Side-chain swaps in an antibody Fv against a protein adenylyltransferase

The starting design is an antibody Fv, made of a VH and a VL domain, that cannot be placed with confidence on its target, a protein adenylyltransferase. All structures and binding outcomes here are computed predictions, and none comes from an assay.

Target sequence: MSVRIFIPKDRIADFCRRHHIRRLSVFGSALREDFREDSDVDILVEFEPGHAPGLLKFARMERELAQLLGGRKVDLRTPEDLSRYFREEVLKEAEVQYAQE

Starting design: VH: EVQLVESGGGLVQPGGSLRLSCAASGFSFGKIFMNWVRQAPGKGLEWVGEIADHLFNYTTHYAESVKGRFTISRDDSKNSLYLQMNSLKTEDTAVYYCARLRRIIFSGGDEYSNEAPWGQGTTVTVSS VL: DIVMTQTPLSLSVTPGQPASISCKSSQSLVESSGYSRLNWVLQKPGQSPQRLIYEVSNRDSGVPDRFSGSGSGTDFTLKISRVEAEDVGVYYCMQKRGPPTFGQGTKLEIK

The two are predicted to dock like this:
């Protein structure tokens, strides 16, 4: 499945480098036919070891990403936020937009 | 001030039923997988089950020891998690905790993130 | 189920001295994504449990840097470089590779 929203790759890469993100991916409805203009964009981020942010910083990242995606709401998640029953499938089906090296 | 407050514990006879509640505050409850974990007297921790958030259609999973007898539910509009326990056995005697088993993200920045979001627990005693 | 085995089950430490707790899993905790799903949880006396370390070695925010986690595959270690009075309690390793399971716990006491 391909991503159904425009992803500004250069700006996303800059965002990831500034926030110590080693991988950023799109998952969920933005990869499916039922994606709507009012749908949230589900984003999965993996941080460099020891660089996971606290609540305020994470919330700011979510808002910053929303701005980068034209003001569309972003639902920002990490792999640790998911239970074992979903984590491996989400990681496998997610479409990578940025990865270090 | 992240809070998880369990309630509904008590004394019940084997074969009986009990419903536990967990009231949540201080975080975005609707975007969180929630779990029940229990601790029998003098024993270690045992996972009971989970319920996913709305993104994953509130799917539930249970430990084998409780499957078919316990049901987890949630009401995101009330920031509440529930555990319906049926056909209770003496081995179900424990302190029951509701918990997030994921990374802790709290309001107030990094200063609050060392707090695991486990409640104080509610005690269930199954005895004749 | 994945069995988690902790050693020692009890540890008595003079303040300022190091402590080390071992955790072994019956199966590898490495997922296909490369993550090892091993956490460390502390239950202080009279309190509910709290997470200290996630995914082997990552401290939760606000956890002192005297706590460190290491290991891979099936063998994991929690170290406290200098034990303080506030560190007393029962330490559990927990895996999330399969249905969550906990080690038996290691009780840390001050001499």
């Amino acid at each position: 499945m391909s991503v159904r929203i425009f992803i500004p790759k250069d700006r996303i890469a800059d965002f990831c480098r500034r926030h110590h993100i080693r991988r950023l991916s799109v998952f969920g409805s933005a990869l499916r036919e039922d994606f709507r203009e009012d749908s949230d964009v589900d984003i999965l981020v993996e941080f460099e070891p020891g660089h996971a942010p606290g609540l305020l910083k994470f919330a700011r990242m979510e808002r910053e990403l929303a701005q980068l995606l034209g003001g569309r709401k972003v639902d920002l998640r990490t792999p640790e936020d998911l239970s074992r029953y979903f984590r491996e499938e989400v990681l496998k089906e997610a479409e990578v937009q940025y990865a270090q090296e | 001030e992240v809070q998880l407050v369990e309630s509904g514990g008590g004394l019940v006879q084997p074969g009986g039923s009990l419903r536990l509640s967990c009231a949540a505050s201080g975080f975005s409850f609707g975007k969180i997988f929630m779990n029940w974990v229990r601790q029998a007297p003098g024993k270690g921790l045992e996972w009971v089950g989970e319920i996913a958030d709305h993104l994953f259609n509130y799917t539930t999973h249970y430990a084998e020891s409780v499957k078919g007898r316990f049901t987890i539910s949630r009401d995101d509009s009330k920031n509440s998690l529930y555990l319906q326990m049926n056909s209770l056995k003496t081995e179900d005697t424990a302190v029951y905790y509701c918990a997030r088993l994921r990374r802790i993200i709290f309001s107030g920045g990094d200063e609050y993130s060392n707090e695991a979001p486990w409640g104080q627990g509610t005690t269930v005693t199954v005895s004749s | 189920d994945i069995v988690m085995t902790q050693t020692p089950l009890s540890l008595s430490v003079t303040p300022g001295q190091p402590a080390s707790i071992s955790c072994k899993s019956s199966q590898s905790l490495v997922e296909s994504s490369g993550y090892s799903r091993l956490n460390w949880v502390l239950q202080k006396p009279g309190q509910s449990p709290q997470r200290l370390i996630y995914e082997v070695s990552n401290r939760d925010s606000g956890v002192p840097d005297r706590f460190s986690g290491s290991g891979s595959g099936t063998d994991f270690t929690l170290k406290i470089s200098r034990v303080e009075a506030e560190d007393v309690g029962v330490y559990y390793c927990m895996q999330k590779r399969g249905p969550p399971t906990f080690g038996q716990g290691t009780k840390l006491e001050i001499k």

Numbering runs sequentially along each chain, and binder residues are marked VH or VL. Each design is made from, and compared with, the parent sequence, meaning the best one so far.

The first change is VH p.Asp53Gly, in CDR-H2, and its predicted effect is a looser hold on the target. Neither version has a reliable placement, so contacts cannot explain the result. The starting design remains the parent sequence.

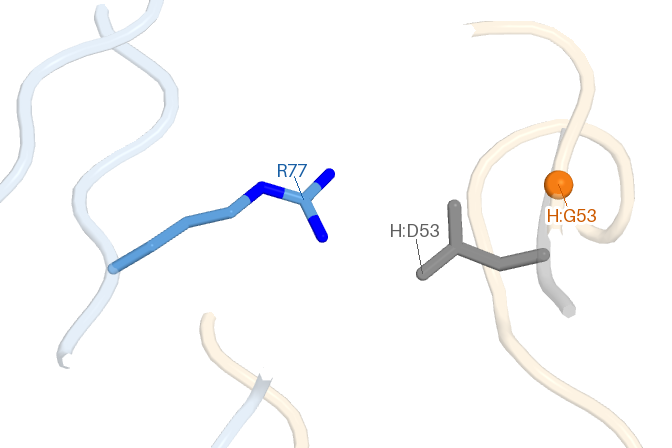
VH p.Asp53Gly beside target Arg77, with the old side chain gray, the new one orange and target residues blue, as in every close-up. Dashes in these pictures mark polar contacts in a single prediction; the text follows the consensus of the predictions, so the two can differ.

The VH p.Asp53Phe variant's predicted affinity increases. The Fv now settles into a defined position, with the new ring just grazing target Arg77. An aromatic ring can lie against an arginine side chain, though so light a touch hardly explains the whole gain. This design becomes the parent sequence.

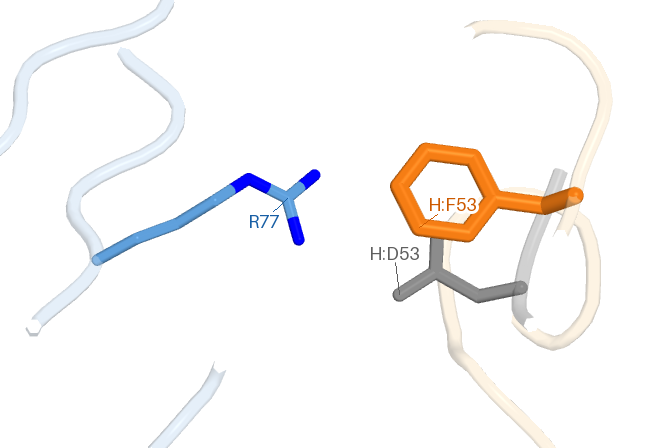
VH p.Asp53Phe beside target Arg77.

Per the model, VH p.Arg103Tyr in CDR-H3 probably leaves affinity about the same. Both side chains rest on target Leu55 and Phe58. Tyrosine adds a hydrogen bond to the Leu55 backbone, lies against target Asp81 and bonds to it through its own backbone, while VH Tyr112 loses touch with Leu55. Gains and losses may cancel, and the swap is not kept.

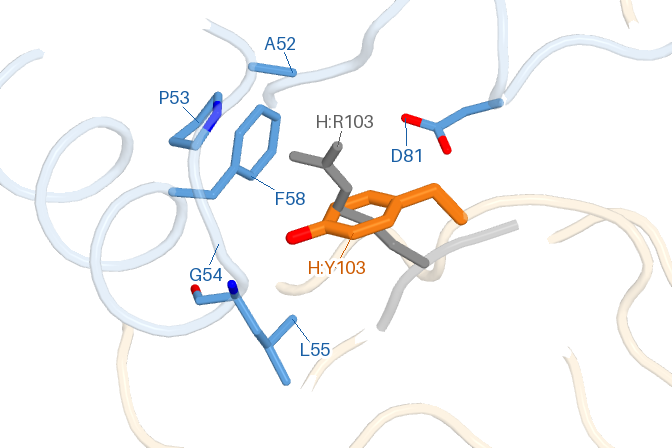
VH p.Arg103Tyr with target Leu55, Phe58 and Asp81.

The next design combines VH p.Phe33Pro, p.Phe53Asp and p.Tyr112Pro, and the predicted hold is looser. In the parent sequence, VH Phe33 in CDR-H1 covers target Leu82, Ser83 and Phe86, and VH Tyr112 in CDR-H3 meets target Leu55 and Leu56. Neither proline keeps a steady contact. The Fv shifts, gaining salt bridges from VH Asp53 to target Arg77 and from VH Glu50 to target Arg84, but losing the one from VH Lys31 to target Asp40. Lost aromatic packing may outweigh the new charge pairs, although no swap can be singled out. None is retained.

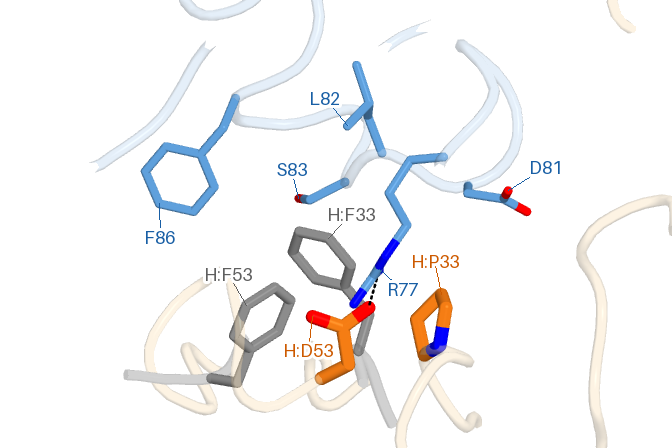
VH p.Phe33Pro and p.Phe53Asp with target Arg77, Leu82, Ser83 and Phe86.

The VH p.Lys31Asp variant's computed affinity falls sharply. This CDR-H1 lysine forms salt bridges with target Asp40 and Asp75, and its backbone hydrogen-bonds to target Arg77. With aspartate, the Fv has no dependable placement, plausibly because attraction to the acidic pair becomes repulsion. Lysine stays.

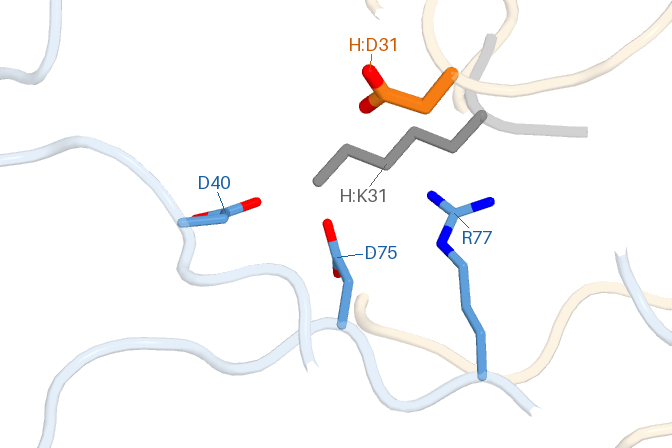
VH p.Lys31Asp with target Asp40, Asp75 and Arg77.

According to the model, combining VH p.Phe33Val, VH p.Glu50Asp and VL p.Arg37Glu probably lowers affinity greatly. Valine removes the ring that covers target Leu82, Ser83 and Phe86. Aspartate shortens a CDR-H2 side chain that hydrogen-bonds to target Ser83 and leans on Tyr85. Glutamate reverses a CDR-L1 charge that pairs with target Glu80. Any of these could explain why the complex loses its defined arrangement, and all are dropped.

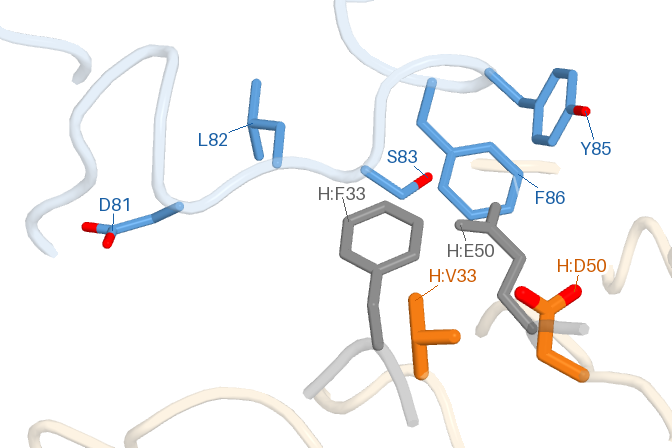
VH p.Phe33Val and p.Glu50Asp with target Leu82, Ser83, Tyr85 and Phe86.

With VL p.Gly98Glu in CDR-L3, the modelled hold is neither tighter nor looser. Glycine only brushes target Arg84, whereas glutamate lies against it without forming a salt bridge. The Fv moves, gaining contacts with target Leu82, Ser83 and Ala59 while VH Trp47 and Glu50 leave target Tyr85. The exchange appears to be even, and the parent sequence stands.

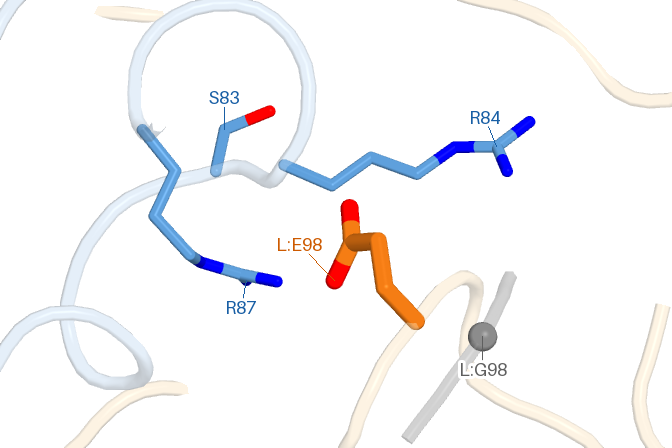
VL p.Gly98Glu with target Ser83, Arg84 and Arg87, the old binder laid onto the new pose.

The VL p.Asn58Met variant's predicted affinity is maintained. This CDR-L2 asparagine has no lasting contact, while the longer, nonpolar methionine reaches target Gly50 and Ala52. Elsewhere, VH Ala52 parts from target Phe86 and VH Tyr112 from target Leu55, perhaps offsetting the addition. The swap is set aside.

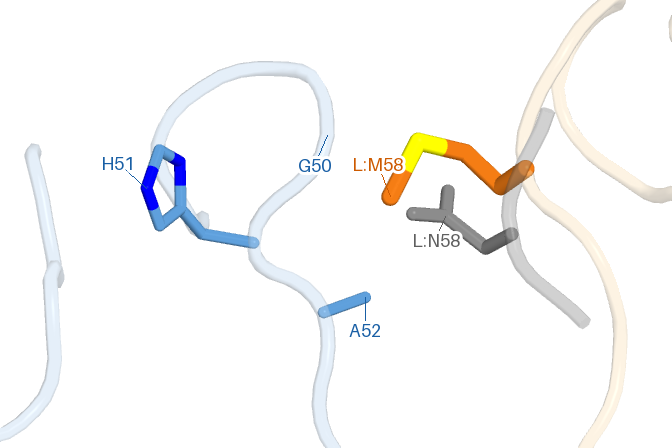
VL p.Asn58Met with target Gly50, His51 and Ala52.

Per the model, VH p.Lys31Asn, p.Thr59Leu and p.Arg102Asp together probably cause a large loss of affinity. Asparagine lacks the charge that pairs with target Asp40 and Asp75. Leucine enlarges a CDR-H2 residue touching target Phe86, and aspartate puts an acid where CDR-H3 meets target Asp81. The Fv can no longer be placed reliably. A poorer charge match is a reasonable inference, though the swaps cannot be separated, and none is kept.

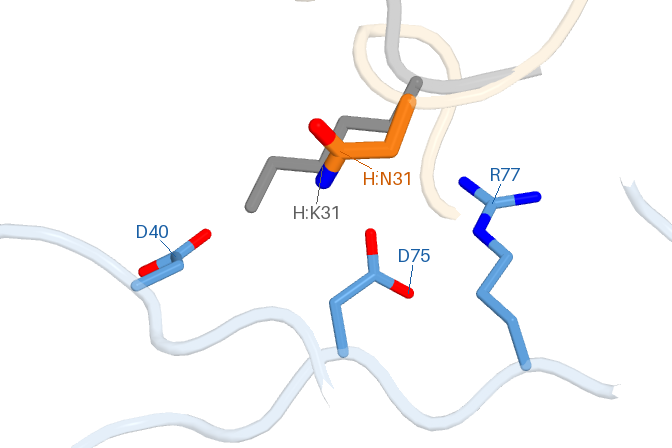
VH p.Lys31Asn with target Asp40, Asp75 and Arg77.

The next change is VH p.Glu50Thr, and the predicted hold is far looser. Glutamate hydrogen-bonds to target Ser83 and rests against Tyr85, but with threonine no trustworthy arrangement emerges. The short, branched side chain probably cannot span the gap, which also fits the earlier design carrying aspartate here. Glutamate stays.

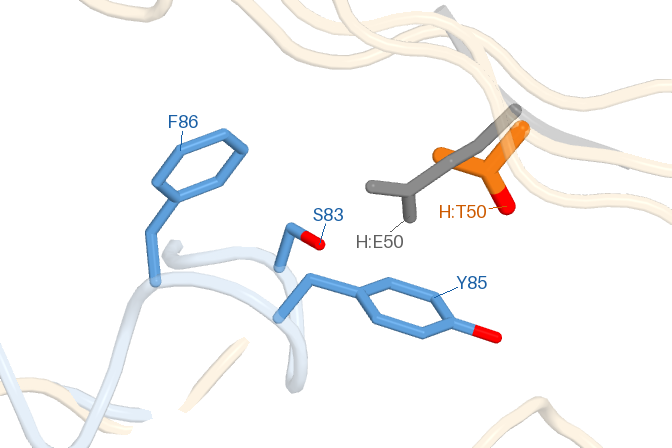
VH p.Glu50Thr with target Ser83, Tyr85 and Phe86, the variant laid onto the pose of its parent.

The VH p.Arg103Pro variant's modelled affinity is essentially unchanged. Proline touches target Glu80 instead of Leu55 and Phe58. New hydrogen bonds link the VL Ser33 backbone to target Arg22 and VL Tyr35 to the backbone of target Phe47. As with tyrosine, this position seems able to trade one set of contacts for another. The parent sequence keeps arginine.

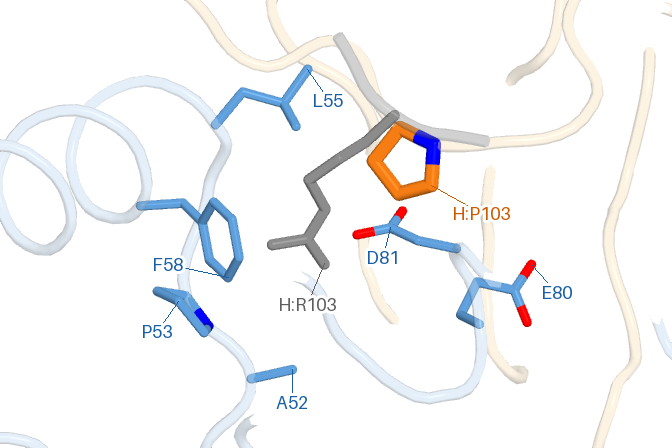
VH p.Arg103Pro with target Leu55, Phe58, Glu80 and Asp81.

The model suggests that VL p.Ser61Leu in CDR-L2 probably does not alter affinity. Serine skims target Leu55, and leucine makes a fuller hydrophobic contact there. VH Phe106 also reaches target Ala59, but packing is lost between VH Tyr112 and target Leu55, VH Trp47 and target Tyr85, and VH Lys31 and target Asp75. Contact seems merely redistributed, and serine remains.

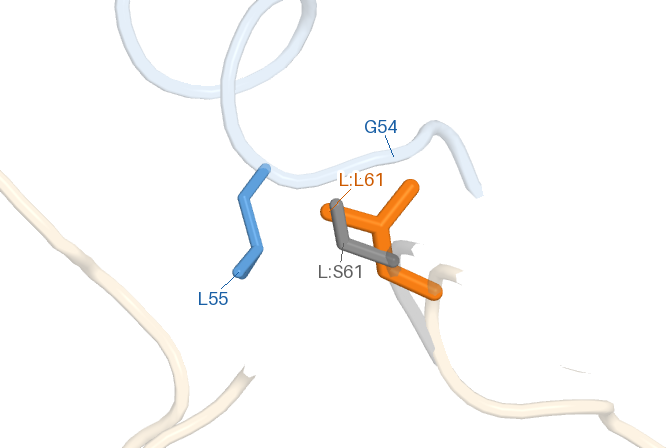
VL p.Ser61Leu with target Gly54 and Leu55.

Another design joins VH p.Ile104Leu and p.Phe106Tyr, both in CDR-H3, with VL p.Ser61Phe, and the predicted hold is tighter. VH Ile104 has no steady partner, whereas leucine settles on target Leu55 and Phe58 as VH Ile105 leaves the latter. VH Tyr106 rests on target Ala59, where phenylalanine only grazed Glu62. VL Phe61 lies over target Gly54, and VH Leu101 reaches target Ser83. Better coverage of a largely nonpolar patch may explain the gain, but the credit belongs to the group. All three swaps enter the parent sequence.

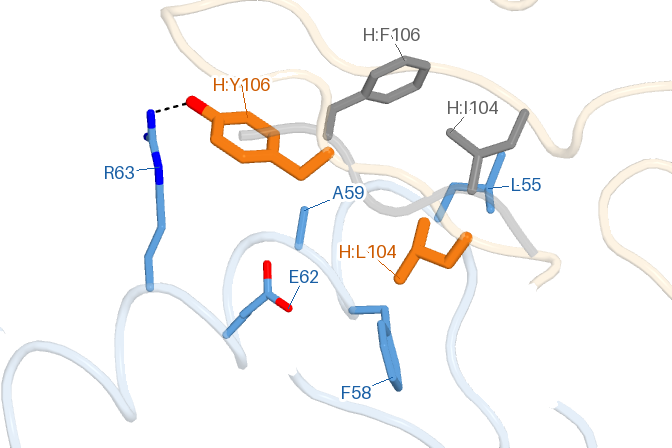
VH p.Phe106Tyr and p.Ile104Leu with target Leu55, Phe58, Ala59 and Glu62.

The VH p.Arg102Gly variant's computed affinity increases. In the parent sequence, this CDR-H3 arginine hydrogen-bonds to the backbone of target Leu76 and lies against Asp81, but it also sits near the positive charge of target Arg77. Glycine keeps only a faint touch on Asp81. Next door, VH Arg103 gains packing against target Phe58 and a backbone hydrogen bond to Asp81. Relief of repulsion, or a more flexible loop, may outweigh the lost contacts. The swap is carried forward.

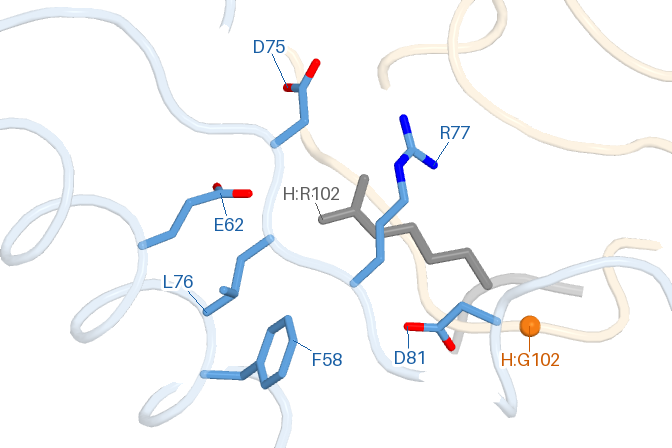
VH p.Arg102Gly with target Phe58, Leu76, Arg77 and Asp81.

Per the model, VH p.Phe56Tyr in CDR-H2 probably lowers affinity steeply. Phenylalanine nestles against target Phe86 and Val90, and with tyrosine the placement of the Fv becomes uncertain. The only addition is a hydroxyl group, which may find neither room nor a hydrogen-bond partner on this hydrophobic surface. Phenylalanine stays.

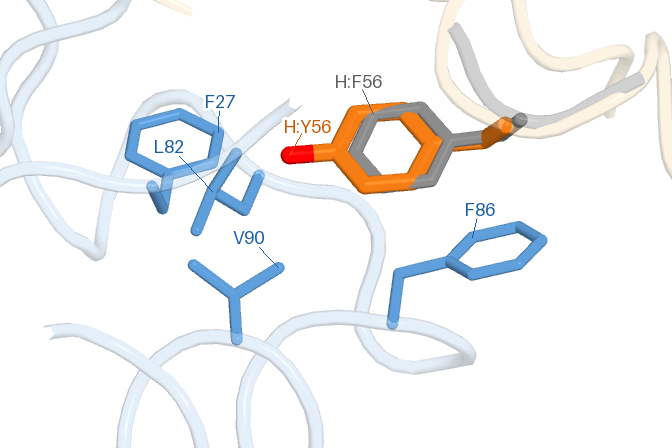
VH p.Phe56Tyr with target Phe27, Leu82, Phe86 and Val90, the variant laid onto the pose of its parent.

The best design of the series carries VH p.Asp53Phe, p.Arg102Gly, p.Ile104Leu and p.Phe106Tyr, with VL p.Ser61Phe. Its predicted binding is far better than that of the starting design, and its interface is modelled with moderate confidence.

Final design: VH: EVQLVESGGGLVQPGGSLRLSCAASGFSFGKIFMNWVRQAPGKGLEWVGEIAFHLFNYTTHYAESVKGRFTISRDDSKNSLYLQMNSLKTEDTAVYYCARLGRLIYSGGDEYSNEAPWGQGTTVTVSS VL: DIVMTQTPLSLSVTPGQPASISCKSSQSLVESSGYSRLNWVLQKPGQSPQRLIYEVSNRDFGVPDRFSGSGSGTDFTLKISRVEAEDVGVYYCMQKRGPPTFGQGTKLEIK

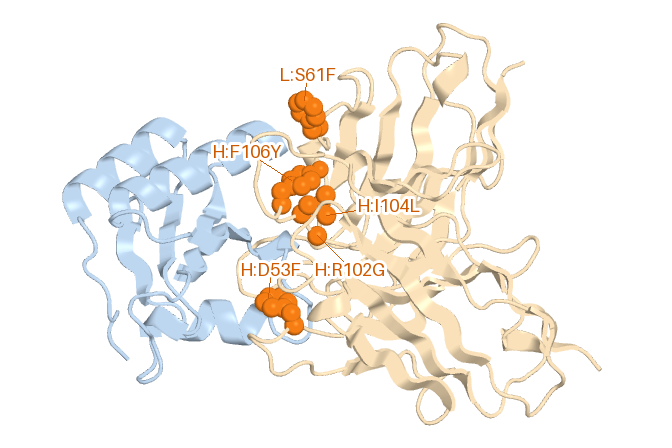
The whole final complex, with the target pale blue, the binder pale orange and side chains that differ from the start as orange spheres.

The predictions favor a binder that meets this target's acidic residues with positive charge. VH Lys31 pairs with target Asp40 and Asp75, while VL Arg37 and Lys96 pair with target Glu80. Around target Leu82, Tyr85, Phe86 and Val90, they favor the aromatic side chains of VH Phe33, Trp47 and Phe56, with VH Glu50 long enough to reach target Ser83. Near target Arg77, phenylalanine is preferred at VH position 53, and glycine over arginine at VH position 102.

The patch from target Gly54 to Phe58 is covered by VH Arg103, Tyr112 and Asn114 and by VL Phe61. That phenylalanine is supported only as a set with VH Leu104 and Tyr106, neither of which shows a firm contact in the final model. VH position 103 and VL positions 58 and 98 tolerate the swaps tried without predicted gain. The predictions argue against an acid at VH position 31, a shorter side chain at VH position 50, glycine at VH position 53 and a hydroxyl on the ring of VH Phe56.